# Mutating a minibinder against a viral tail protein

The binder covers a surface made of the target's N-terminal strand and nearby patches of aromatic side chains, methionine and exposed backbone. The target is a tail protein from a viral metagenome, and the binder is an 82-residue minibinder.

Target sequence: MAVTKLAGQGRQNGYNTCVIADEGTTSAAVDTEGYGITGLLIPTIDTANLTFTVSNLSDGTFYTVKDMDGSTFTITAGTGAFAVGSDDLSPLFGYRFIKVVSSATQSTAAVTFTFTLKG

Starting binder sequence: DNLWAIIDIESARRDGDDIIFNFLIRLEDLEYGESETFNVRMRLFPDGTTAASGWPYNVSFMHRQQIVPVMQEEIRKWLARQ

Structure prediction before any mutation:
């Protein structure tokens, strides 16, 4: 049994970003800072499956995110920027640090992913 | 604002290589003297990651994200007692 105090709803809507460098496959970790994830903004990328690794420690082991049926949580992206809503991002909830992993090397340019956050 | 969560493992069952935990969660609003009790299911995978389901829609995403790490720590404590 645990007892914890919950912070109230903050008035801050925010965001944080991570980048897959040019010629890279894996971003640096984005810090959610304990805020709720409300969306993910995905730019045009070299076509790939995006997967995610997570940790509660910035320098700890990062683990591949799976959905409730045990399959790897995957978002396919390519030409055309789009947004993913919070309902489709539920496998990412509860982790402080997130990395984005591309199945293909991003060789056209560095790509920036934006996590929208609400406190 | 004086909201507290009481978080407890009610049951656990194995499902293949996974463990499914049923949590009993009570939210206590000490400012208004109100409480709500509900269950959330959390599946633990062999690589140590988790997935939660069954949240009441009136529990905000921000509160869910504060509760999940506590549930994960309760699972770690539960595993240490096995």
């Amino acid at each position: 049994m645990a007892v914890t105090k919950l912070a109230g709803q903050g008035r801050q809507n925010g965001y944080n970003t991570c980048v897959i460098a040019d010629e890279g496959t894996t971003s640096a970790a984005v810090d959610t800072e304990g805020y709720g994830i409300t969306g993910l903004l995905i730019p045009t990328i070299d076509t790939a499956n995006l997967t995610f690794t997570v940790s509660n420690l910035s320098d700890g082991t990062f683990y591949t995110v799976k959905d409730m049926d045990g399959s790897t949580f995957t978002i396919t992206a390519g030409t055309g920027a789009f947004a993913v809503g919070s309902d489709d991002l539920s496998p990412l909830f509860g982790y402080r640090f997130i990395k984005v992993v591309s199945s293909a090397t991003q060789s056209t340019a560095a790509v920036t992913f934006t996590f929208t956050l609400k406190g | 604002d004086n909201l507290w969560a009481i978080i407890d493992i009610e049951s656990a069952r194995r499902d293949g290589d996974d463990i499914i935990f049923n949590f009993l969660i009570r939210l206590e609003d000490l400012e208004y003297g109100e409480s709500e009790t509900f269950n959330v299911r959390m599946r633990l995978f062999p690589d140590g990651t988790t997935a939660a389901s069954g949240w009441p829609y009136n529990v905000s995403f921000m509160h869910r994200q504060q509760i999940v790490p506590v549930m994960q720590e309760e699972i770690r404590k539960w595993l240490a007692r096995q």

All structures and binding outcomes here are computed, not measured.

Initially, the binder's first strand pairs with the target's N-terminal strand. Its third and fourth strands reach target Tyr63 and Met68, and its helix lies against target Leu6 and Phe93. Each step mutates the parent sequence, meaning the best design so far. Residues belong to the binder unless marked as the target's.

## Step 1: Ala5→Phe, Gln66→Lys, Val70→Leu

Is this variant predicted to bind more tightly than the parent sequence?

Result: No, predicted binding is far weaker, and the parent stays.

In the parent, Ala5 and Gln66 rest against target Leu6, Gln66 hydrogen-bonds to the backbone of target Ala7, and Val70 meets target Thr4. The variant cannot be placed reliably. Larger side chains may crowd this junction of strand and helix.

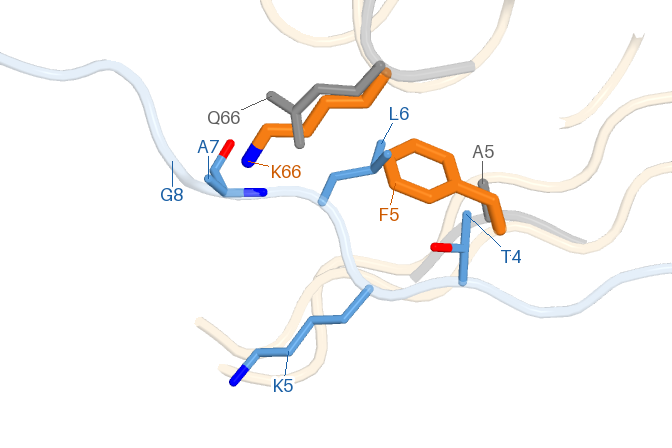
Gln66→Lys and Ala5→Phe overlaid on the parent's pose, with old side chains gray, new ones orange and target Thr4 to Gly8 blue. Throughout, dashed lines are the polar contacts of just the one model drawn; some don't hold up in repeat predictions, and the text doesn't count them.

## Step 2: Asp47→Ser, Gln65→Glu

Do these mutations strengthen modelled binding?

Result: No, it stays about the same, and neither is kept.

Asp47 lay against target Tyr63, and Gln65 against target Gly36 and Phe93. The binder shifts, and neither replacement holds a lasting contact. The contacts do not explain why these losses are tolerated.

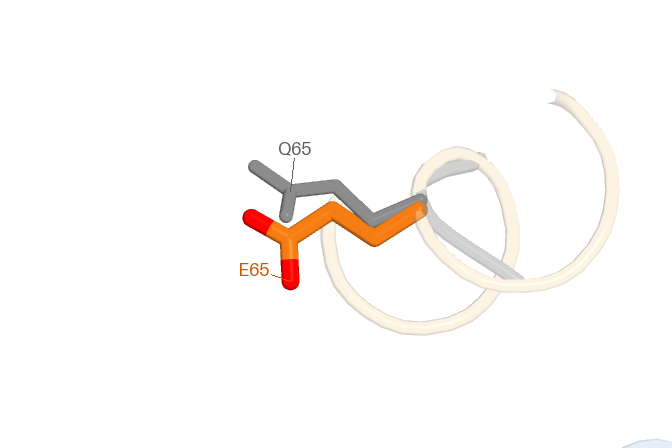
Gln65→Glu, with the parent overlaid on the new pose and no target residue near enough to draw.

## Step 3: Arg41→Leu, Met62→Phe, Pro69→Arg

Would one expect this variant to bind less well than the parent?

Result: No, better binding is expected. It becomes the parent sequence.

Met62 reached only target Gly119, whereas Phe62 also covers target Ala7, Gly8 and Gln9. A flat ring plausibly suits the backbone that glycines leave exposed. Arg69 grazes target Gly34 and Gly94, where proline made no lasting contact. Position 41 still skims target Met68, and Val70 loosens from target Thr4. Phe62 changes the contacts most, but its contribution is not isolated.

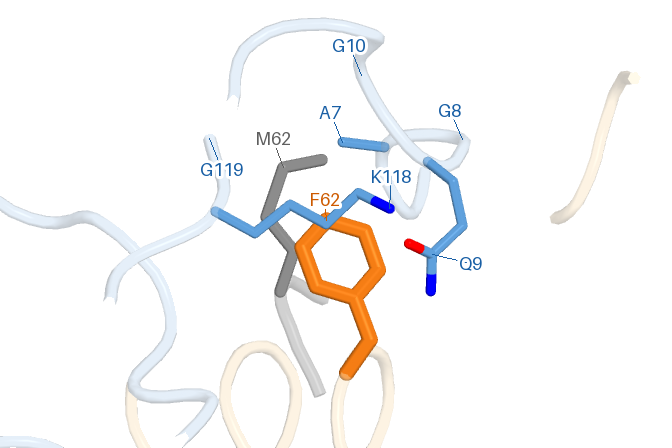
Met62→Phe beside target Ala7 to Gly10, Lys118 and Gly119.

## Step 4: Leu3→Ile, Arg43→Phe, Val70→Asn

Compared with the parent, has predicted binding improved?

Result: No, it has declined sharply, and the mutations are dropped.

Leu3 pairs with and rests on target Leu6, Arg43 lies along target Met68 and hydrogen-bonds to its backbone, and Val70 brushes target Ala2 and Thr4. No dependable pose emerges for the variant. Phenylalanine lacks arginine's hydrogen-bonding side chain, which is one possible cause.

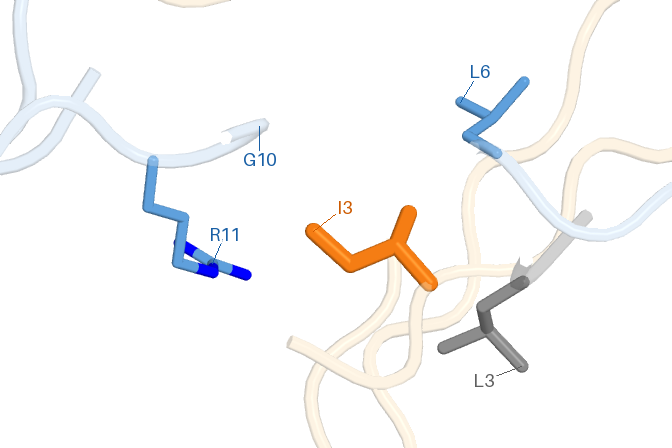
Leu3→Ile beside target Leu6, Gly10 and Arg11.

## Step 5: Phe62→Ser, Gln65→Arg

After these mutations, how does the binder compare with its parent?

Result: It is predicted to bind worse, so the parent stays.

Ser62 gives up the ring's contacts with target Ala7 to Gln9 and Gly119. Arg65 loses glutamine's packing against target Gly36, Ile37 and Phe93, and its hydrogen bond to the target Ile37 backbone. The binder shifts, Arg43 leaves target Met68 and Phe45 leaves target Lys66. Serine may be too small, or arginine too long, for these sites.

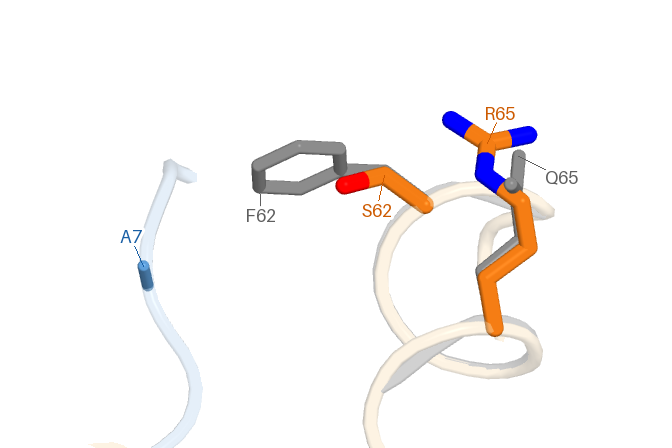
Phe62→Ser and Gln65→Arg with target Ala7, the parent overlaid on the new pose.

## Step 6: Phe45→Asn, Thr49→Ile, Gln72→Thr

Are these mutations good or bad for predicted binding?

Result: Bad, and none is kept.

Phe45 lay against target Lys66 and Gly70; Asn45 keeps only the lysine, adding a hydrogen bond to it. Ile49 stays on target Tyr63 and gains backbone bonds with target Thr64 and Lys66. Position 72, previously marginal, bonds to target Asn56 and meets target Tyr95. However, Arg43 leaves target Met68 and Asp47 leaves target Tyr63. New hydrogen bonds apparently need not repay lost contacts.

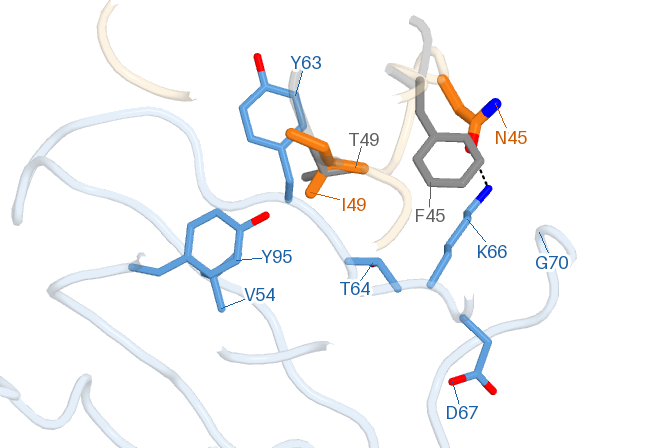
Thr49→Ile and Phe45→Asn among target residues including Tyr63, Thr64, Lys66 and Gly70.

## Step 7: Ile6→Glu, Ser53→Thr, Arg69→Pro

Is tighter binding predicted for this variant?

Result: No, predicted binding is far weaker. The parent stays.

Ile6 touched target Met1 and Val3. Glu6 keeps only the valine, and Asp8 loses its bond to the target Met1 backbone. Thr53 still meets target Met68, while Pro69 grazes target Gly94 but no longer target Gly34. A charge probably suits the nonpolar patch at position 6 poorly, though losing Arg69 may also matter.

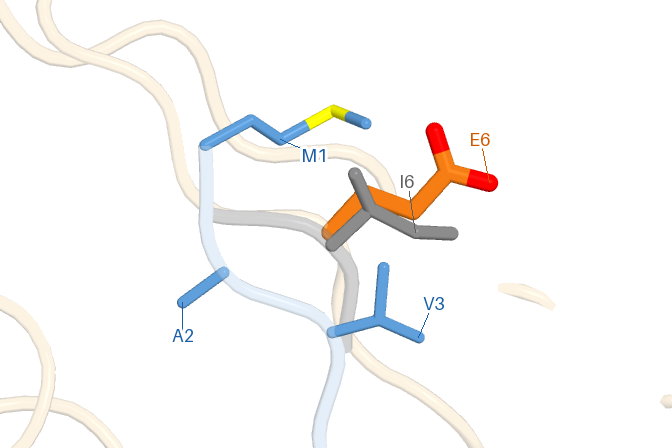
Ile6→Glu beside target Met1, Ala2 and Val3.

## Step 8: Trp4→Tyr, Thr50→Ile, Phe62→Asp

Does this combination strengthen computed binding?

Result: No, it gets much weaker, and the variant is discarded.

Trp4 spans target Val3, Thr4 and Lys5, but the smaller Tyr4 reaches only the lysine. Asp62 merely skims the region Phe62 covered. Ile50 retains the backbone hydrogen bond to target Tyr95. Reduced aromatic packing at positions 4 and 62 is a likely explanation.

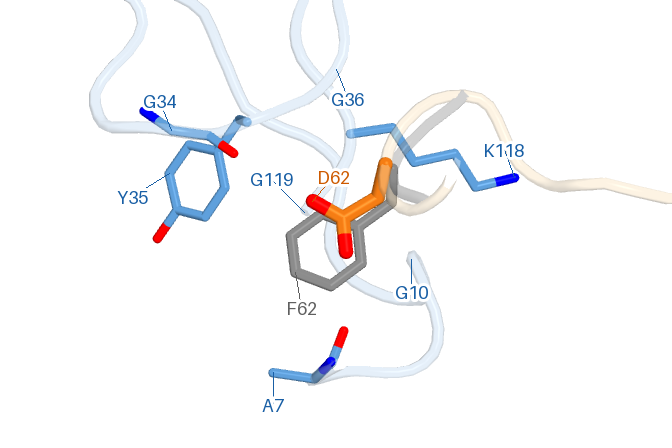
Phe62→Asp near target Ala7, Gly34, Lys118 and Gly119, with the parent overlaid on the new pose.

## Step 9: Leu3→Ile, Gln66→Ser

Should one anticipate weaker binding than the parent's?

Result: Yes, weaker binding is predicted. Neither mutation is kept.

Ile3 preserves leucine's pairing and packing with target Leu6. Ser66 only brushes target Leu6 and Ala7, where glutamine sat closely, and both position 66 and His63 lose their bonds to the target Ala7 backbone. Arg69 gains a bond to the target Gly34 backbone. The contacts suggest that serine is too short here.

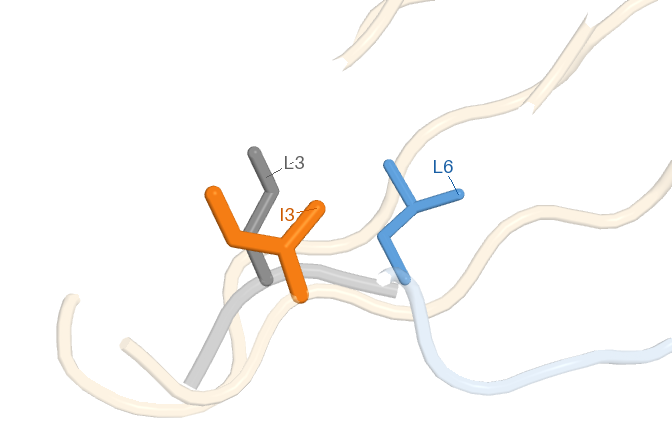
Leu3→Ile beside target Leu6.

## Step 10: Asn2→Asp, Glu36→Gln

Has modelled binding improved over the parent's?

Result: No, it is on a par, and the parent stays.

Position 2 grazes target Lys5 either way, and position 36 has no persistent target contact. Elsewhere, Arg69 gains bonds to the backbone of target Gly34 and Tyr35, while Phe62 leaves target Gly119. The mutated positions seem too peripheral to matter much.

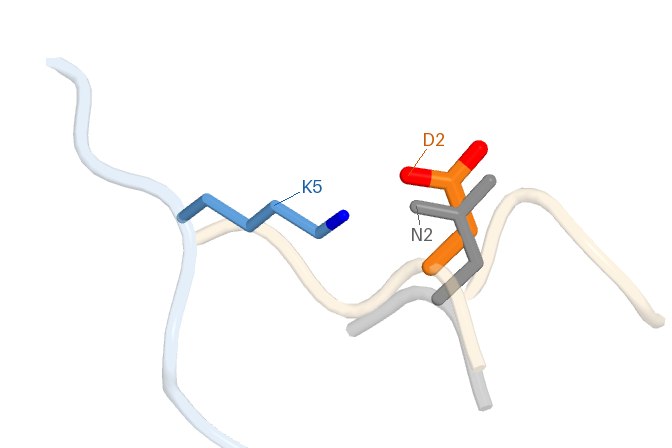
Asn2→Asp beside target Lys5.

## Step 11: Trp4→Tyr, Thr49→Arg, Ala52→Asp

How does this variant compare with the parent sequence?

Result: It is predicted to bind far worse and is discarded.

Tyr4 again reaches only target Lys5. Arg49 loses threonine's contact with target Tyr63, and Asp52 loses alanine's light touch on target Met68. The binder shifts, forming a salt bridge from Glu36 to target Arg11 but separating Arg43 from target Met68 and Phe45 from target Lys66. The new charges may fit poorly against these largely nonpolar side chains.

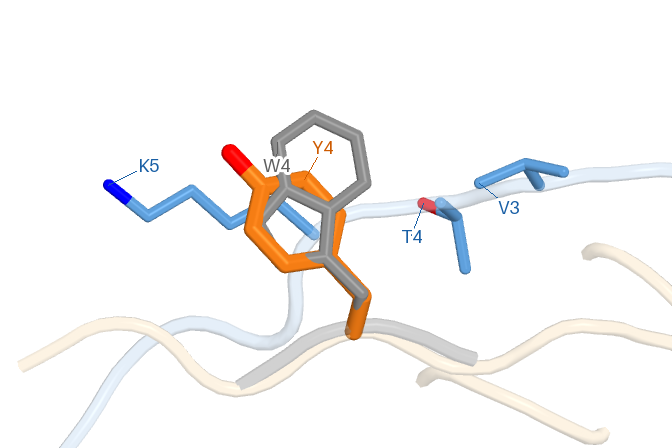
Trp4→Tyr beside target Val3, Thr4 and Lys5, with the parent overlaid on the new pose.

## Step 12: Leu30→Lys, Arg64→Gln

Is this pair good or bad for predicted binding?

Result: Good. Both mutations join the parent sequence.

Arg64 had no stable contact, whereas Gln64 settles against target Phe93, perhaps because a shorter, neutral side chain fits there more easily. Position 30 stays off the interface, though an indirect effect is possible. Arg69 gains bonds to the backbone of target Gly34 and Tyr35, but these also appear in step 10 without a benefit.

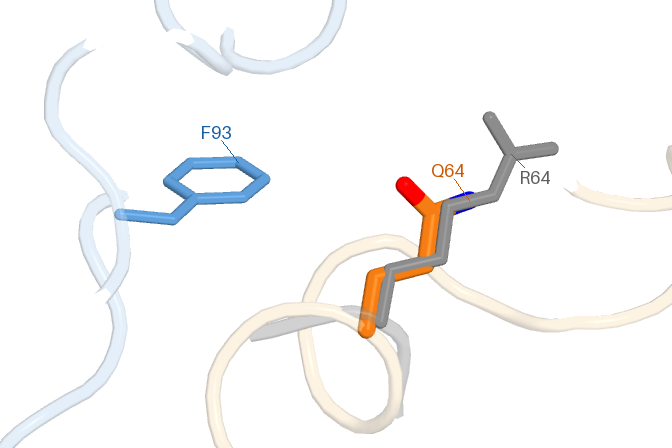
Arg64→Gln beside target Phe93.

## Step 13: Leu41→Glu, Ser53→Ala, Gln65→Ala

Is this variant expected to bind more tightly than the parent?

Result: No, far weaker binding is expected, and the parent stays.

In the parent, Ser53 rests on target Met68, Leu41 grazes it, and Gln65 engages target Gly36, Ile37 and Phe93. The variant's placement is too uncertain to read. Trimming contacting side chains and placing a charge near methionine could both contribute.

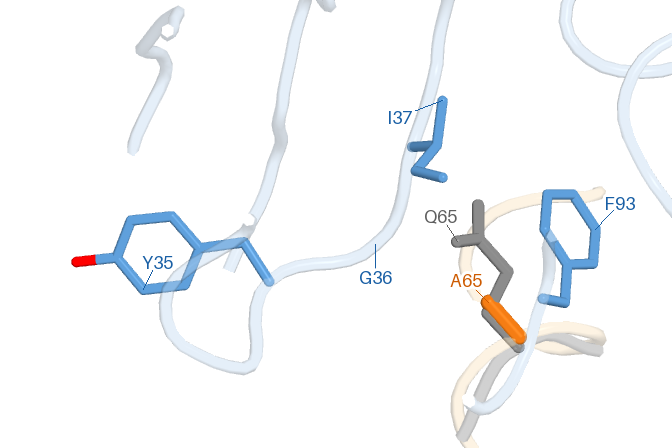
Gln65→Ala beside target Tyr35, Gly36, Ile37 and Phe93.

## Step 14: Trp4→Tyr, Phe61→Ile, Arg69→Ser

Do these mutations strengthen predicted binding?

Result: No, it gets weaker, and none is carried forward.

Ile61 keeps phenylalanine's contacts with target Ser86, Asp87 and Phe93. Tyr4 loses target Val3 and Thr4, and Ser69 loses the bonds to target Gly34 and Tyr35. Phe62 also leaves target Gly119. Shorter reach at positions 4 and 69 may account for the decline.

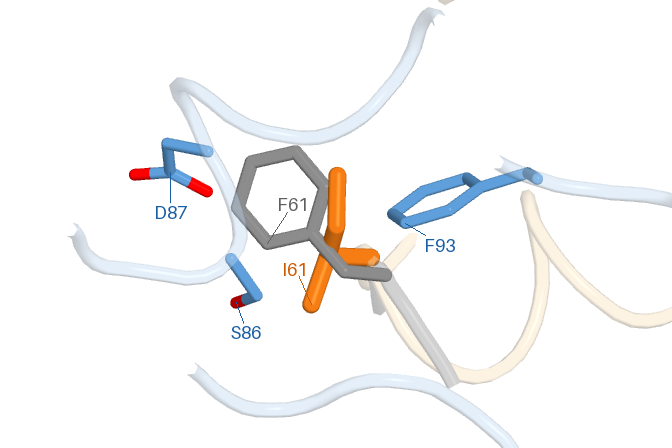
Phe61→Ile beside target Ser86, Asp87 and Phe93.

## Step 15: Thr50→Ile, Gln64→Asp, Arg69→Glu

Would one expect this variant to bind less well?

Result: Yes, much weaker binding is expected. The parent stays.

The parent's Thr50 backbone bonds to target Tyr95, Gln64 meets target Phe93, and Arg69 bonds to target Gly34 and Tyr35. No trustworthy arrangement is found for the variant. Glutamate cannot donate arginine's hydrogen bonds, and aspartate may be costly to bury against a ring.

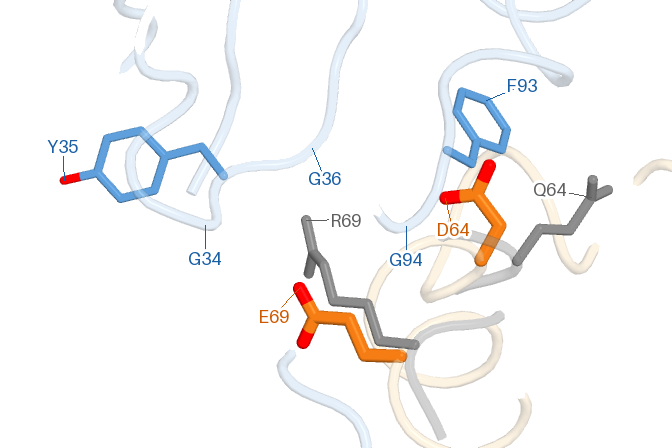
Arg69→Glu and Gln64→Asp overlaid on the parent's pose, near target Gly34 to Gly36, Phe93 and Gly94.

## Step 16: Thr49→Arg, Ala52→Glu, Gln65→Arg

Relative to the parent, has computed binding improved?

Result: No, it has declined greatly, and the mutations are dropped.

The binder shifts, and none of the new residues holds a contact. Position 49 leaves target Tyr63, position 52 leaves target Met68, and position 65 leaves target Gly36, Ile37 and Phe93. Phe45 and Asp47 also lose their packing. As in steps 5 and 11, larger charged residues seem to displace the binder.

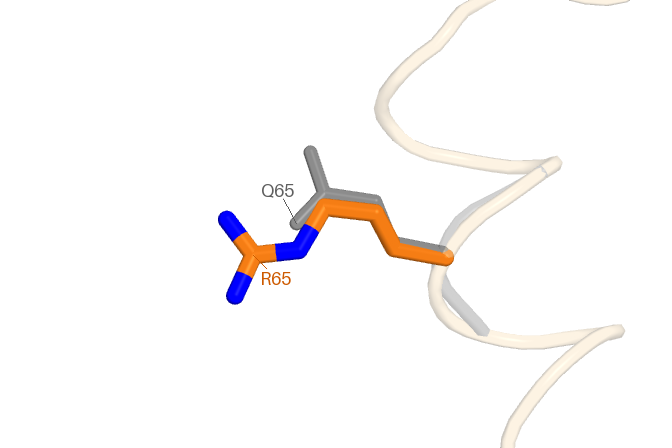
Gln65→Arg, with the parent overlaid on the new pose and no target residue near enough to draw.

## The resulting design

The best design comes from step 12 and carries Leu30→Lys, Arg41→Leu, Met62→Phe, Arg64→Gln and Pro69→Arg. It is predicted to bind far better than the start, with moderate confidence in the modelled interface.

Final binder sequence: DNLWAIIDIESARRDGDDIIFNFLIRLEDKEYGESETFNVLMRLFPDGTTAASGWPYNVSFFHQQQIVRVMQEEIRKWLARQ

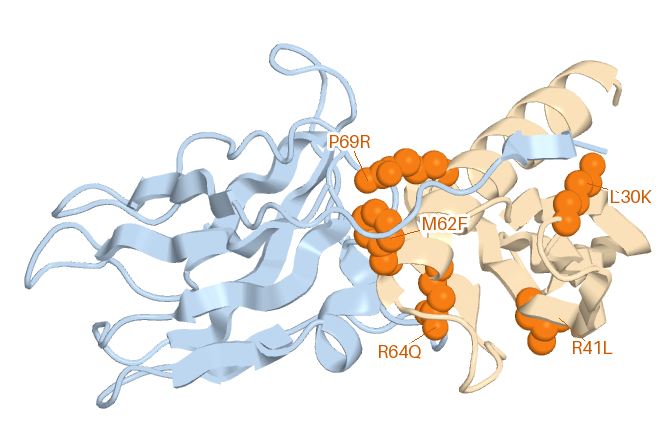
The final complex, with the target pale blue, the binder pale orange and the side chains changed from the start as orange spheres.

## What this target wants from a binder

The predictions favor a strand, Leu3 to Asp8, running along target Met1 to Leu6, with a broad ring at position 4 and a nonpolar side chain at 6. Elsewhere on the sheet, they favor a hydrogen-bond donor at 43 for the target Met68 backbone, an aromatic at 45 against target Lys66, and a compact, uncharged residue at 49 beside target Tyr63.

On the helix, they favor phenylalanine at 62 over target Ala7 to Gln9, with a hydrophobic residue at 61 and glutamine at 64 against target Phe93. His63, Gln65, Gln66 and Arg69 supply polar side chains long enough to reach the target's backbone.

Changes to avoid, going by the predictions, include shrinking positions 4, 62 or 66, adding bulk at 5, placing arginine at 49 or 65, and placing acids at 6, 52, 62, 64 or 69. Glutamate at 65 is tolerated in the one combination tried. Because every mutation comes with others, these single-position preferences remain inferences.